Designing a nanobody against a Bacillaceae helix-turn-helix regulator

The target is a helix-turn-helix transcriptional regulator from Bacillaceae.

Target sequence: MVHYEPSSFHLIREIKRMMTEKEYYFLLRRKKKITHIEIAKHIGCSQSLISRYERGNSDMSKIKIEKYRSYIDQK

Starting nanobody, numbered sequentially along the chain: QVQLQESGGGLEQPGGSLRLSCATSGVTFDDYRIGWYRQAPGKQRELVATFFSGFRPKYADFVEGRFTISRDNAKNTVYLQMNGLRPEDTAVYYCHALEIDIERGTLDQYWGQGTQVTVSS

All structures and all shifts in binding described here come from computation, and none has been checked by experiment.

Step 1. The starting design has no reliable pose, so its contacts are unknown. What does D31->E + L107->V, in CDR1 and CDR3, do?

Prediction: The pair is expected to hurt. The model still cannot place the nanobody, so no contacts explain why. The starting design remains the current lead.

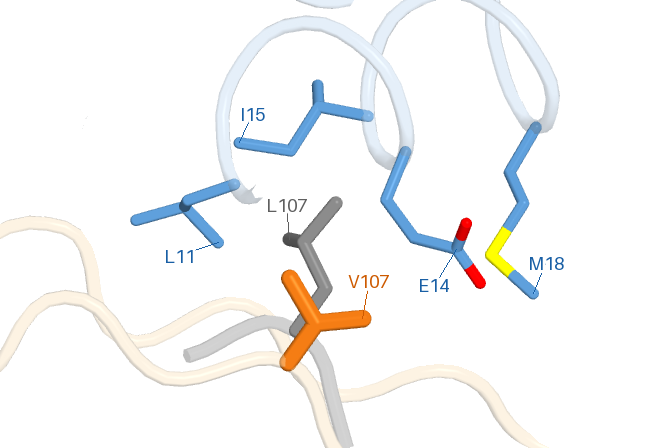
L107->V near target L11, E14, I15 and M18, with the old binder laid onto the new pose, the old side chain gray, the new one orange and target residues blue. In every panel, a dashed line is a polar contact in that particular model; a bond that most other predictions lack is treated as absent in the text.

Step 2. Again with no known contacts, what follows from R33->Y + I102->V, in CDR1 and CDR3?

Prediction: This is computed to be favorable and becomes the current lead. A defined pose appears, with Y33 lying against target M19 and E23 and hydrogen bonding to E23 and the M18 backbone. V102 rests on target K31 and K32. Tyrosine may suit this mixed greasy and polar patch, though either change could be responsible.

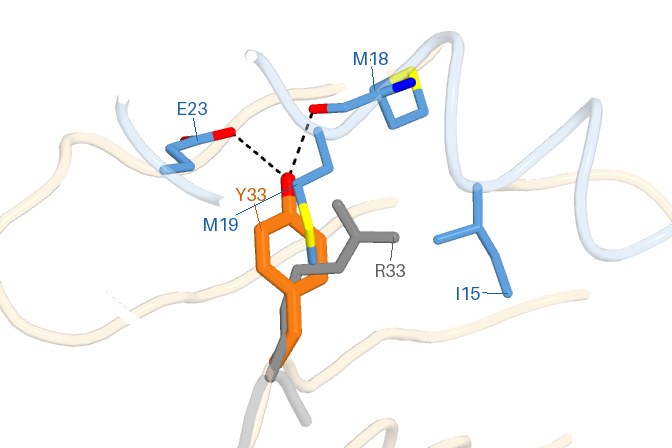
R33->Y with target I15, M18, M19 and E23.

Step 3. Neither T28 in CDR1 nor G54 in CDR2 keeps a lasting hold on the target. How does T28->D + G54->D fare?

Prediction: The modelled interaction gets stronger, and both changes are kept. The pose shifts, D28 forms a salt bridge with target R30, and D54 grazes target R55. Binder D30 and S53 also reach target F26. Added negative charge plausibly complements these arginines.

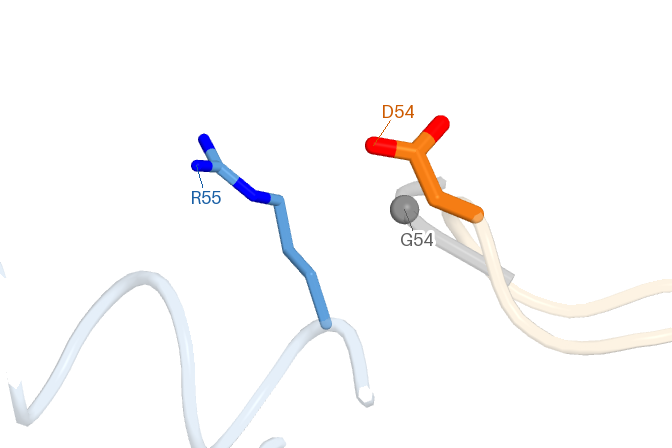
G54->D with target R55.

Step 4. F52 in CDR2 sits against target E23, F26 and L27. What is the effect of F52->W?

Prediction: A large loss is predicted, so F52 stays. The nanobody no longer settles into a reliable pose, perhaps because tryptophan's double ring is too bulky for this spot on the helix.

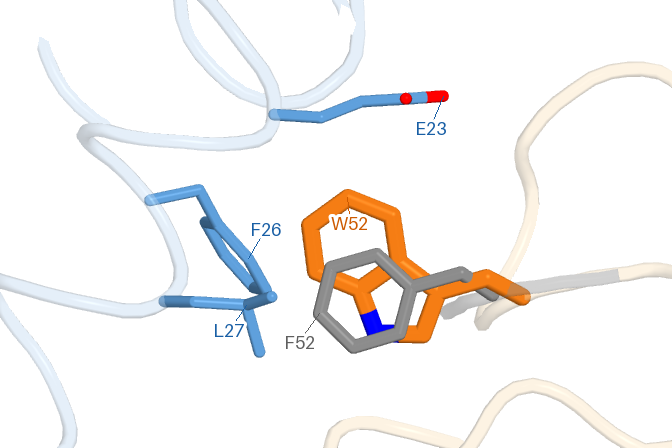
F52->W with target E23, F26 and L27.

Step 5. D30 in CDR1 contacts target F26 and R30, with a backbone hydrogen bond to R30, while I100 in CDR3 touches target I15 and L27. What about D30->Y + I100->G?

Prediction: This is expected to be a much weaker binder and is dropped. No dependable pose remains. Glycine removes a hydrophobic side chain and tyrosine removes a negative charge near R30, and either might be the cause.

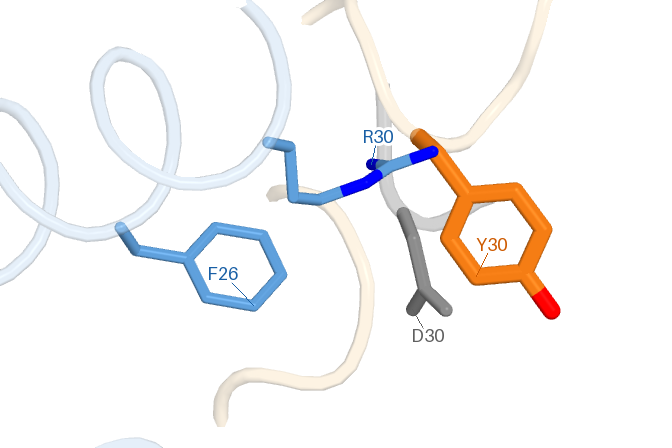
D30->Y with target F26 and R30.

Step 6. Y33 touches target M18 and M19 and hydrogen bonds to target E23, and F55 in CDR2 covers target K22, E23 and F26. How does Y33->D + F55->M compare?

Prediction: It is computed to be strongly unfavorable, leaving the current lead unchanged. The pose becomes uncertain. Aspartate could be repelled by target E23, but its effect cannot be separated from that of M55.

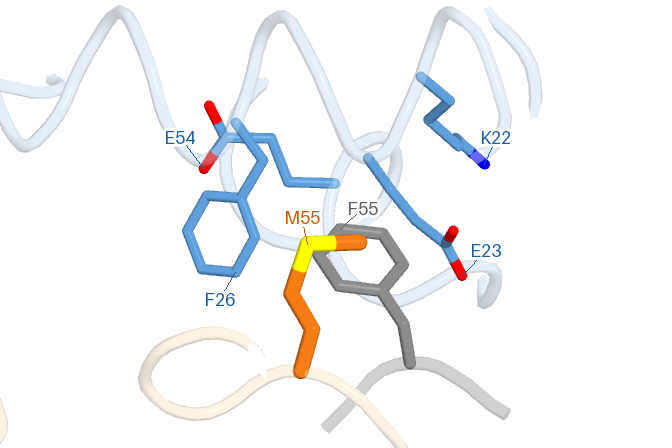
F55->M with target K22, E23, F26 and E54.

Step 7. L107 in CDR3 lies against target L11 and I12. What does L107->F bring?

Prediction: A large predicted gain makes this the current lead. F107 meets target S8, F9 and I12, and the pose shifts. Binder Y33 reaches target I15, while framework Y37 contacts target L11 and hydrogen bonds to its backbone. The broader ring probably covers this hydrophobic helix face better.

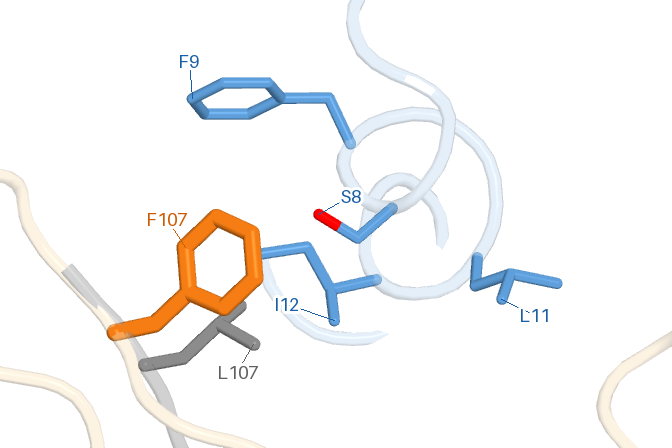
L107->F with target S8, F9, L11 and I12.

Step 8. F55 still covers target K22, E23 and F26, and E103 in CDR3 touches target L28 and forms a salt bridge with target K32. What comes of F55->M + E103->D?

Prediction: The modelled interaction gets weaker, and neither change is kept. M55 retains those neighbors and adds target R55, but D103 has no lasting contact. Aspartate may be too short to reach K32, although the methionine could also contribute.

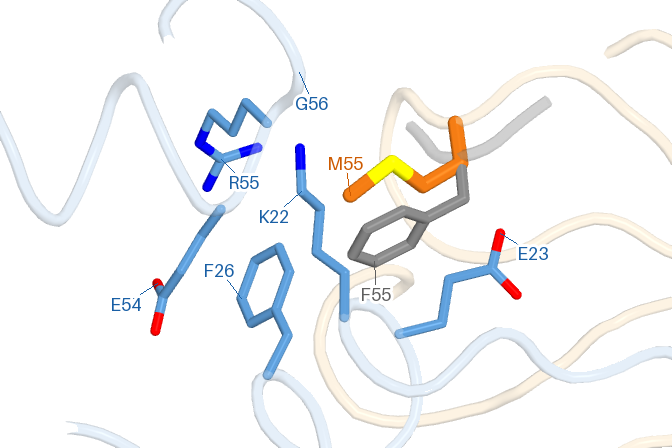
F55->M with target K22, E23, F26, E54, R55 and G56.

Step 9. T50 in CDR2 rests on target I15. How does T50->G affect the design?

Prediction: It is expected to hurt badly, so T50 stays. G50 loses touch with the target, the pose moves, and binder Y33 gives up its contact with target I15 and its hydrogen bond to target E23. The small threonine side chain seems to help seat the nanobody.

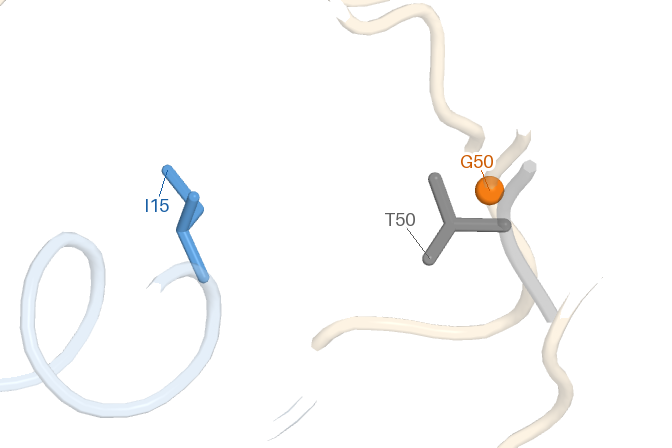
T50->G with target I15.

Step 10. In CDR2, D54 now forms a salt bridge with target R55, while K58 touches target M18 and forms another with target E23. What happens with D54->G + K58->H?

Prediction: The result is a large predicted loss, and the current lead stands. G54 has no stable partner and H58 keeps only M18. Both salt bridges vanish, a likely cause, and the shifted pose takes binder L47 and T50 off target I15.

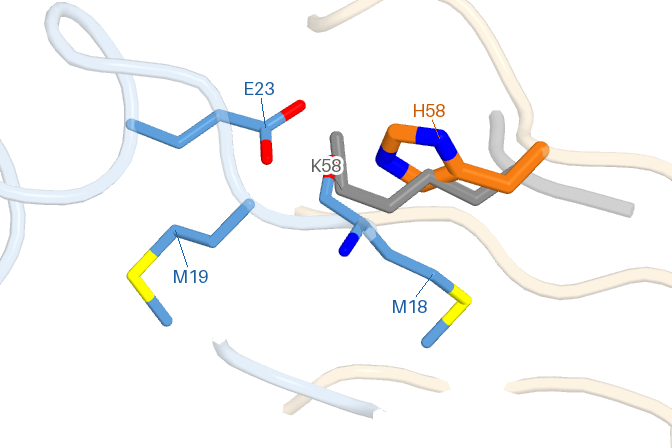
K58->H with target M18, M19 and E23.

Step 11. F52 sits against target E23, F26 and L27. What is the effect of F52->L?

Prediction: This is expected to be a stronger binder and becomes the current lead. L52 keeps the same neighbors. Binder Y37 gains target I15, and binder I100 and V102 gain target K31, although the D54 salt bridge is lost. Given the tryptophan result, a more compact hydrophobic side chain may fit better here.

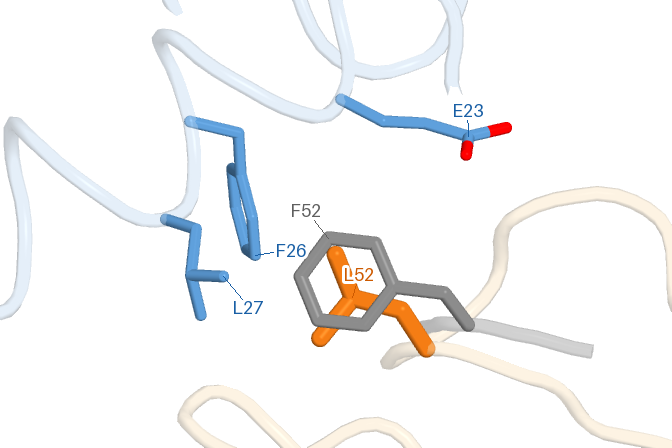
F52->L with target E23, F26 and L27.

Step 12. D28 and D31 in CDR1 each form a salt bridge with target R30. How does D28->Q + D31->T fare?

Prediction: The pair is computed to be highly unfavorable and is discarded. Q28 loses contact and T31 merely rests against R30. Binder D30 picks up a salt bridge to that arginine, but apparently cannot make up for the lost charges.

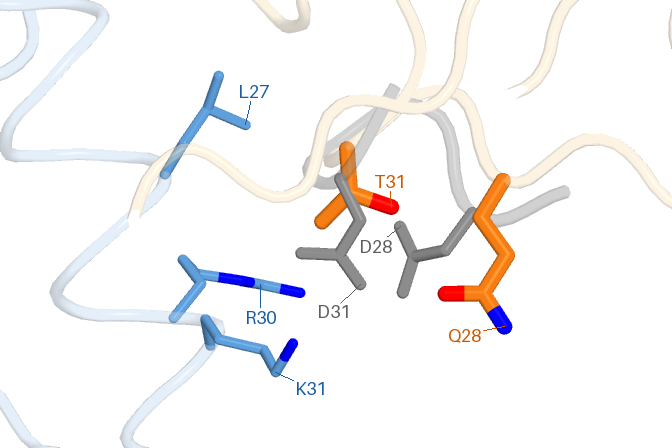
D28->Q + D31->T with target L27, R30 and K31.

Step 13. K58 lies along target M18, hydrogen bonds to its backbone and forms a salt bridge with target E23. What does K58->T do?

Prediction: The modelled interaction weakens, so lysine stays. T58 only brushes M18, and both polar links disappear. Threonine probably lacks the reach and charge to make them.

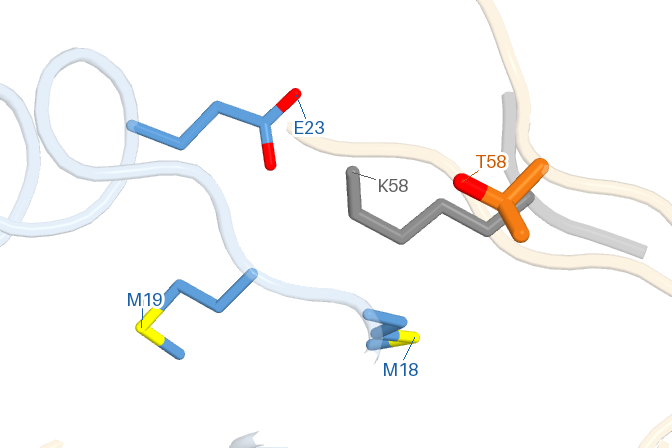
K58->T with target M18, M19 and E23.

Step 14. With K58 making those same contacts to target M18 and E23, what about K58->N?

Prediction: It is expected to hurt, and the current lead is retained. N58 touches M18 but makes neither the hydrogen bond nor the salt bridge, suggesting that polarity alone cannot replace a long, positive side chain.

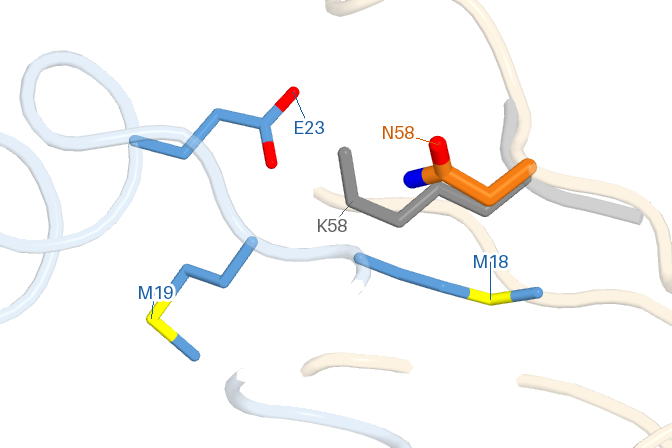
K58->N with target M18, M19 and E23.

Step 15. D28 pairs with target R30, and L52 sits against target E23, F26 and L27. What follows from D28->N + L52->R?

Prediction: A much weaker binder is expected, and both changes are dropped. The model finds no trustworthy pose. Neutralizing D28 and pushing a long, charged side chain against F26 and L27 are both plausible causes.

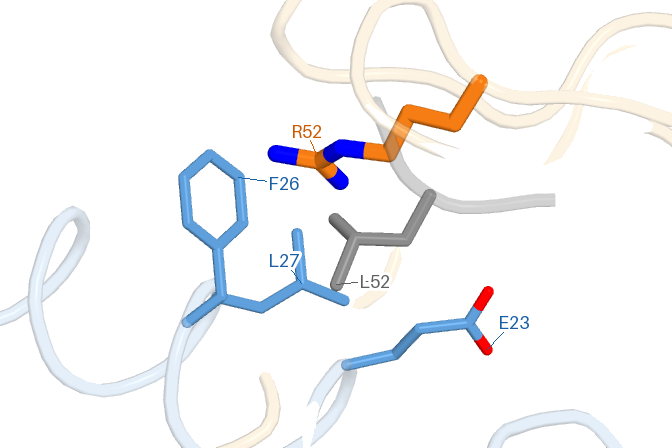
L52->R with target E23, F26 and L27.

Step 16. Y33 contacts target I15, M19 and L27 and hydrogen bonds to target E23, while K58 holds target M18 and E23. How does Y33->M + K58->I compare?

Prediction: The modelled interaction gets far weaker, so the current lead stays. M33 keeps M19 and L27, and I58 hardly reaches M18. The pose shifts, breaking the salt bridges from binder D28 and D31 to target R30. Neither new side chain can bond with E23 as before, which may explain the loss.

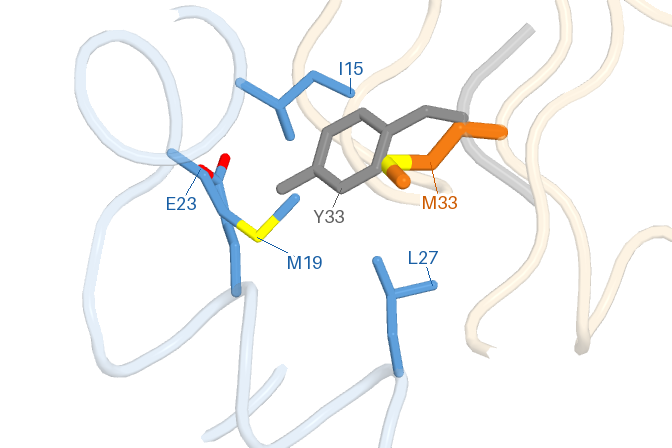
Y33->M with target I15, M19, E23 and L27.

Step 17. Y33 spans target I15, M19, E23 and L27. What does Y33->V do by itself?

Prediction: A loss is predicted, and tyrosine is kept. V33 just skims M19 and L27, with no hydrogen bond to E23. The position appears to benefit from both the ring's reach and its hydroxyl.

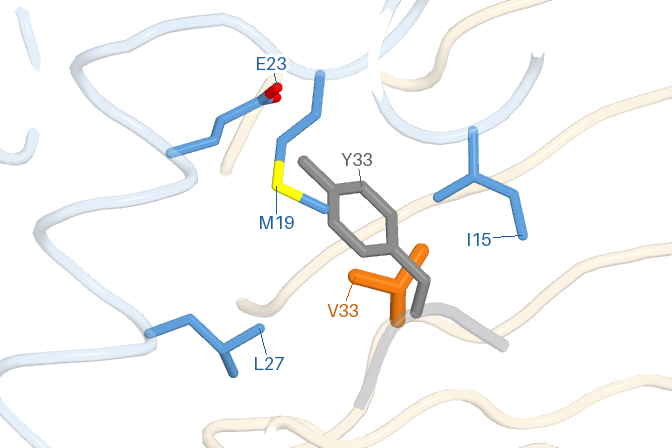
Y33->V with target I15, M19, E23 and L27.

Step 18. L52 touches target E23, F26 and L27, and F107 now lies against target I12, K16 and M19. What comes of L52->Y + F107->N?

Prediction: This is computed to be very unfavorable and is not adopted. Y52 keeps the same neighbors, while N107 retains I12, hydrogen bonds to K16 and loses M19. Extra bulk at 52 and less hydrophobic surface at 107 could each contribute.

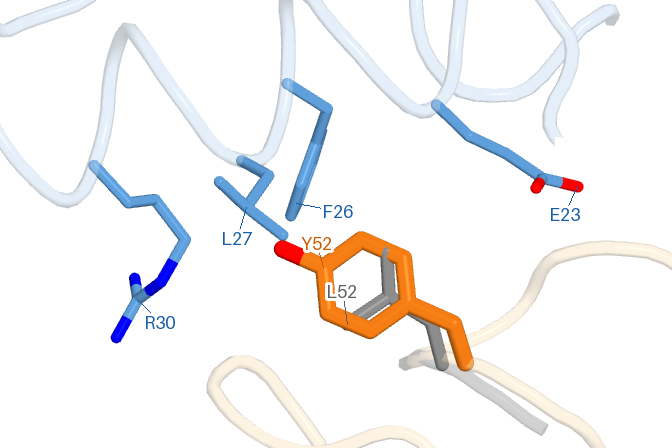
L52->Y with target E23, F26, L27 and R30.

The best design overall comes from step 11 and carries T28->D + R33->Y + F52->L + G54->D + I102->V + L107->F. It has a well-defined modelled interface and is expected to be a far stronger binder than the start.

Final sequence: QVQLQESGGGLEQPGGSLRLSCATSGVDFDDYYIGWYRQAPGKQRELVATFLSDFRPKYADFVEGRFTISRDNAKNTVYLQMNGLRPEDTAVYYCHALEIDVERGTFDQYWGQGTQVTVSS

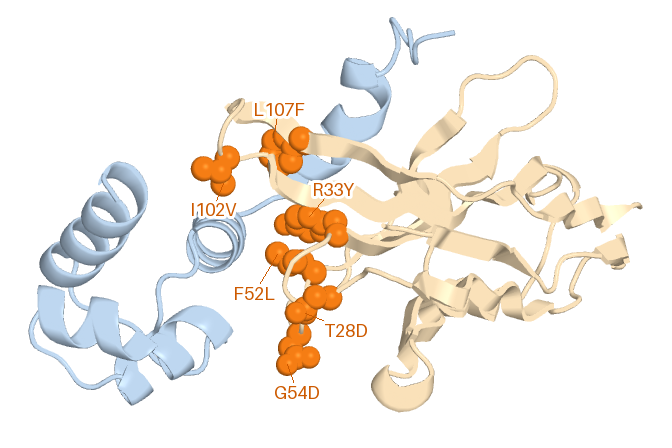
The final complex, with the target pale blue, the binder pale orange and side chains that differ from the start as orange spheres.

For this target, the predictions favor hydrophobic cover over L11, I12, I15 and M19, supplied by binder F107, L98, T50 and framework Y37, L47 and W111. An aromatic ring suits binder position 107, and a compact leucine suits 52, beside target F26 and L27. Binder F55 also covers target F26, while I100 and V102 lie against the helix from target Y24 to K32.

Around this core, the predictions favor tyrosine at binder 33 and lysine at 58, both engaging target E23, and acidic side chains at 28 and 31 facing target R30. Binder E99 pairs with target K31, though it was never varied. The clearest things to avoid are tryptophan at 52, glycine at 50, a small side chain at 33 and short neutral ones at 58, along with removing both acids at 28 and 31.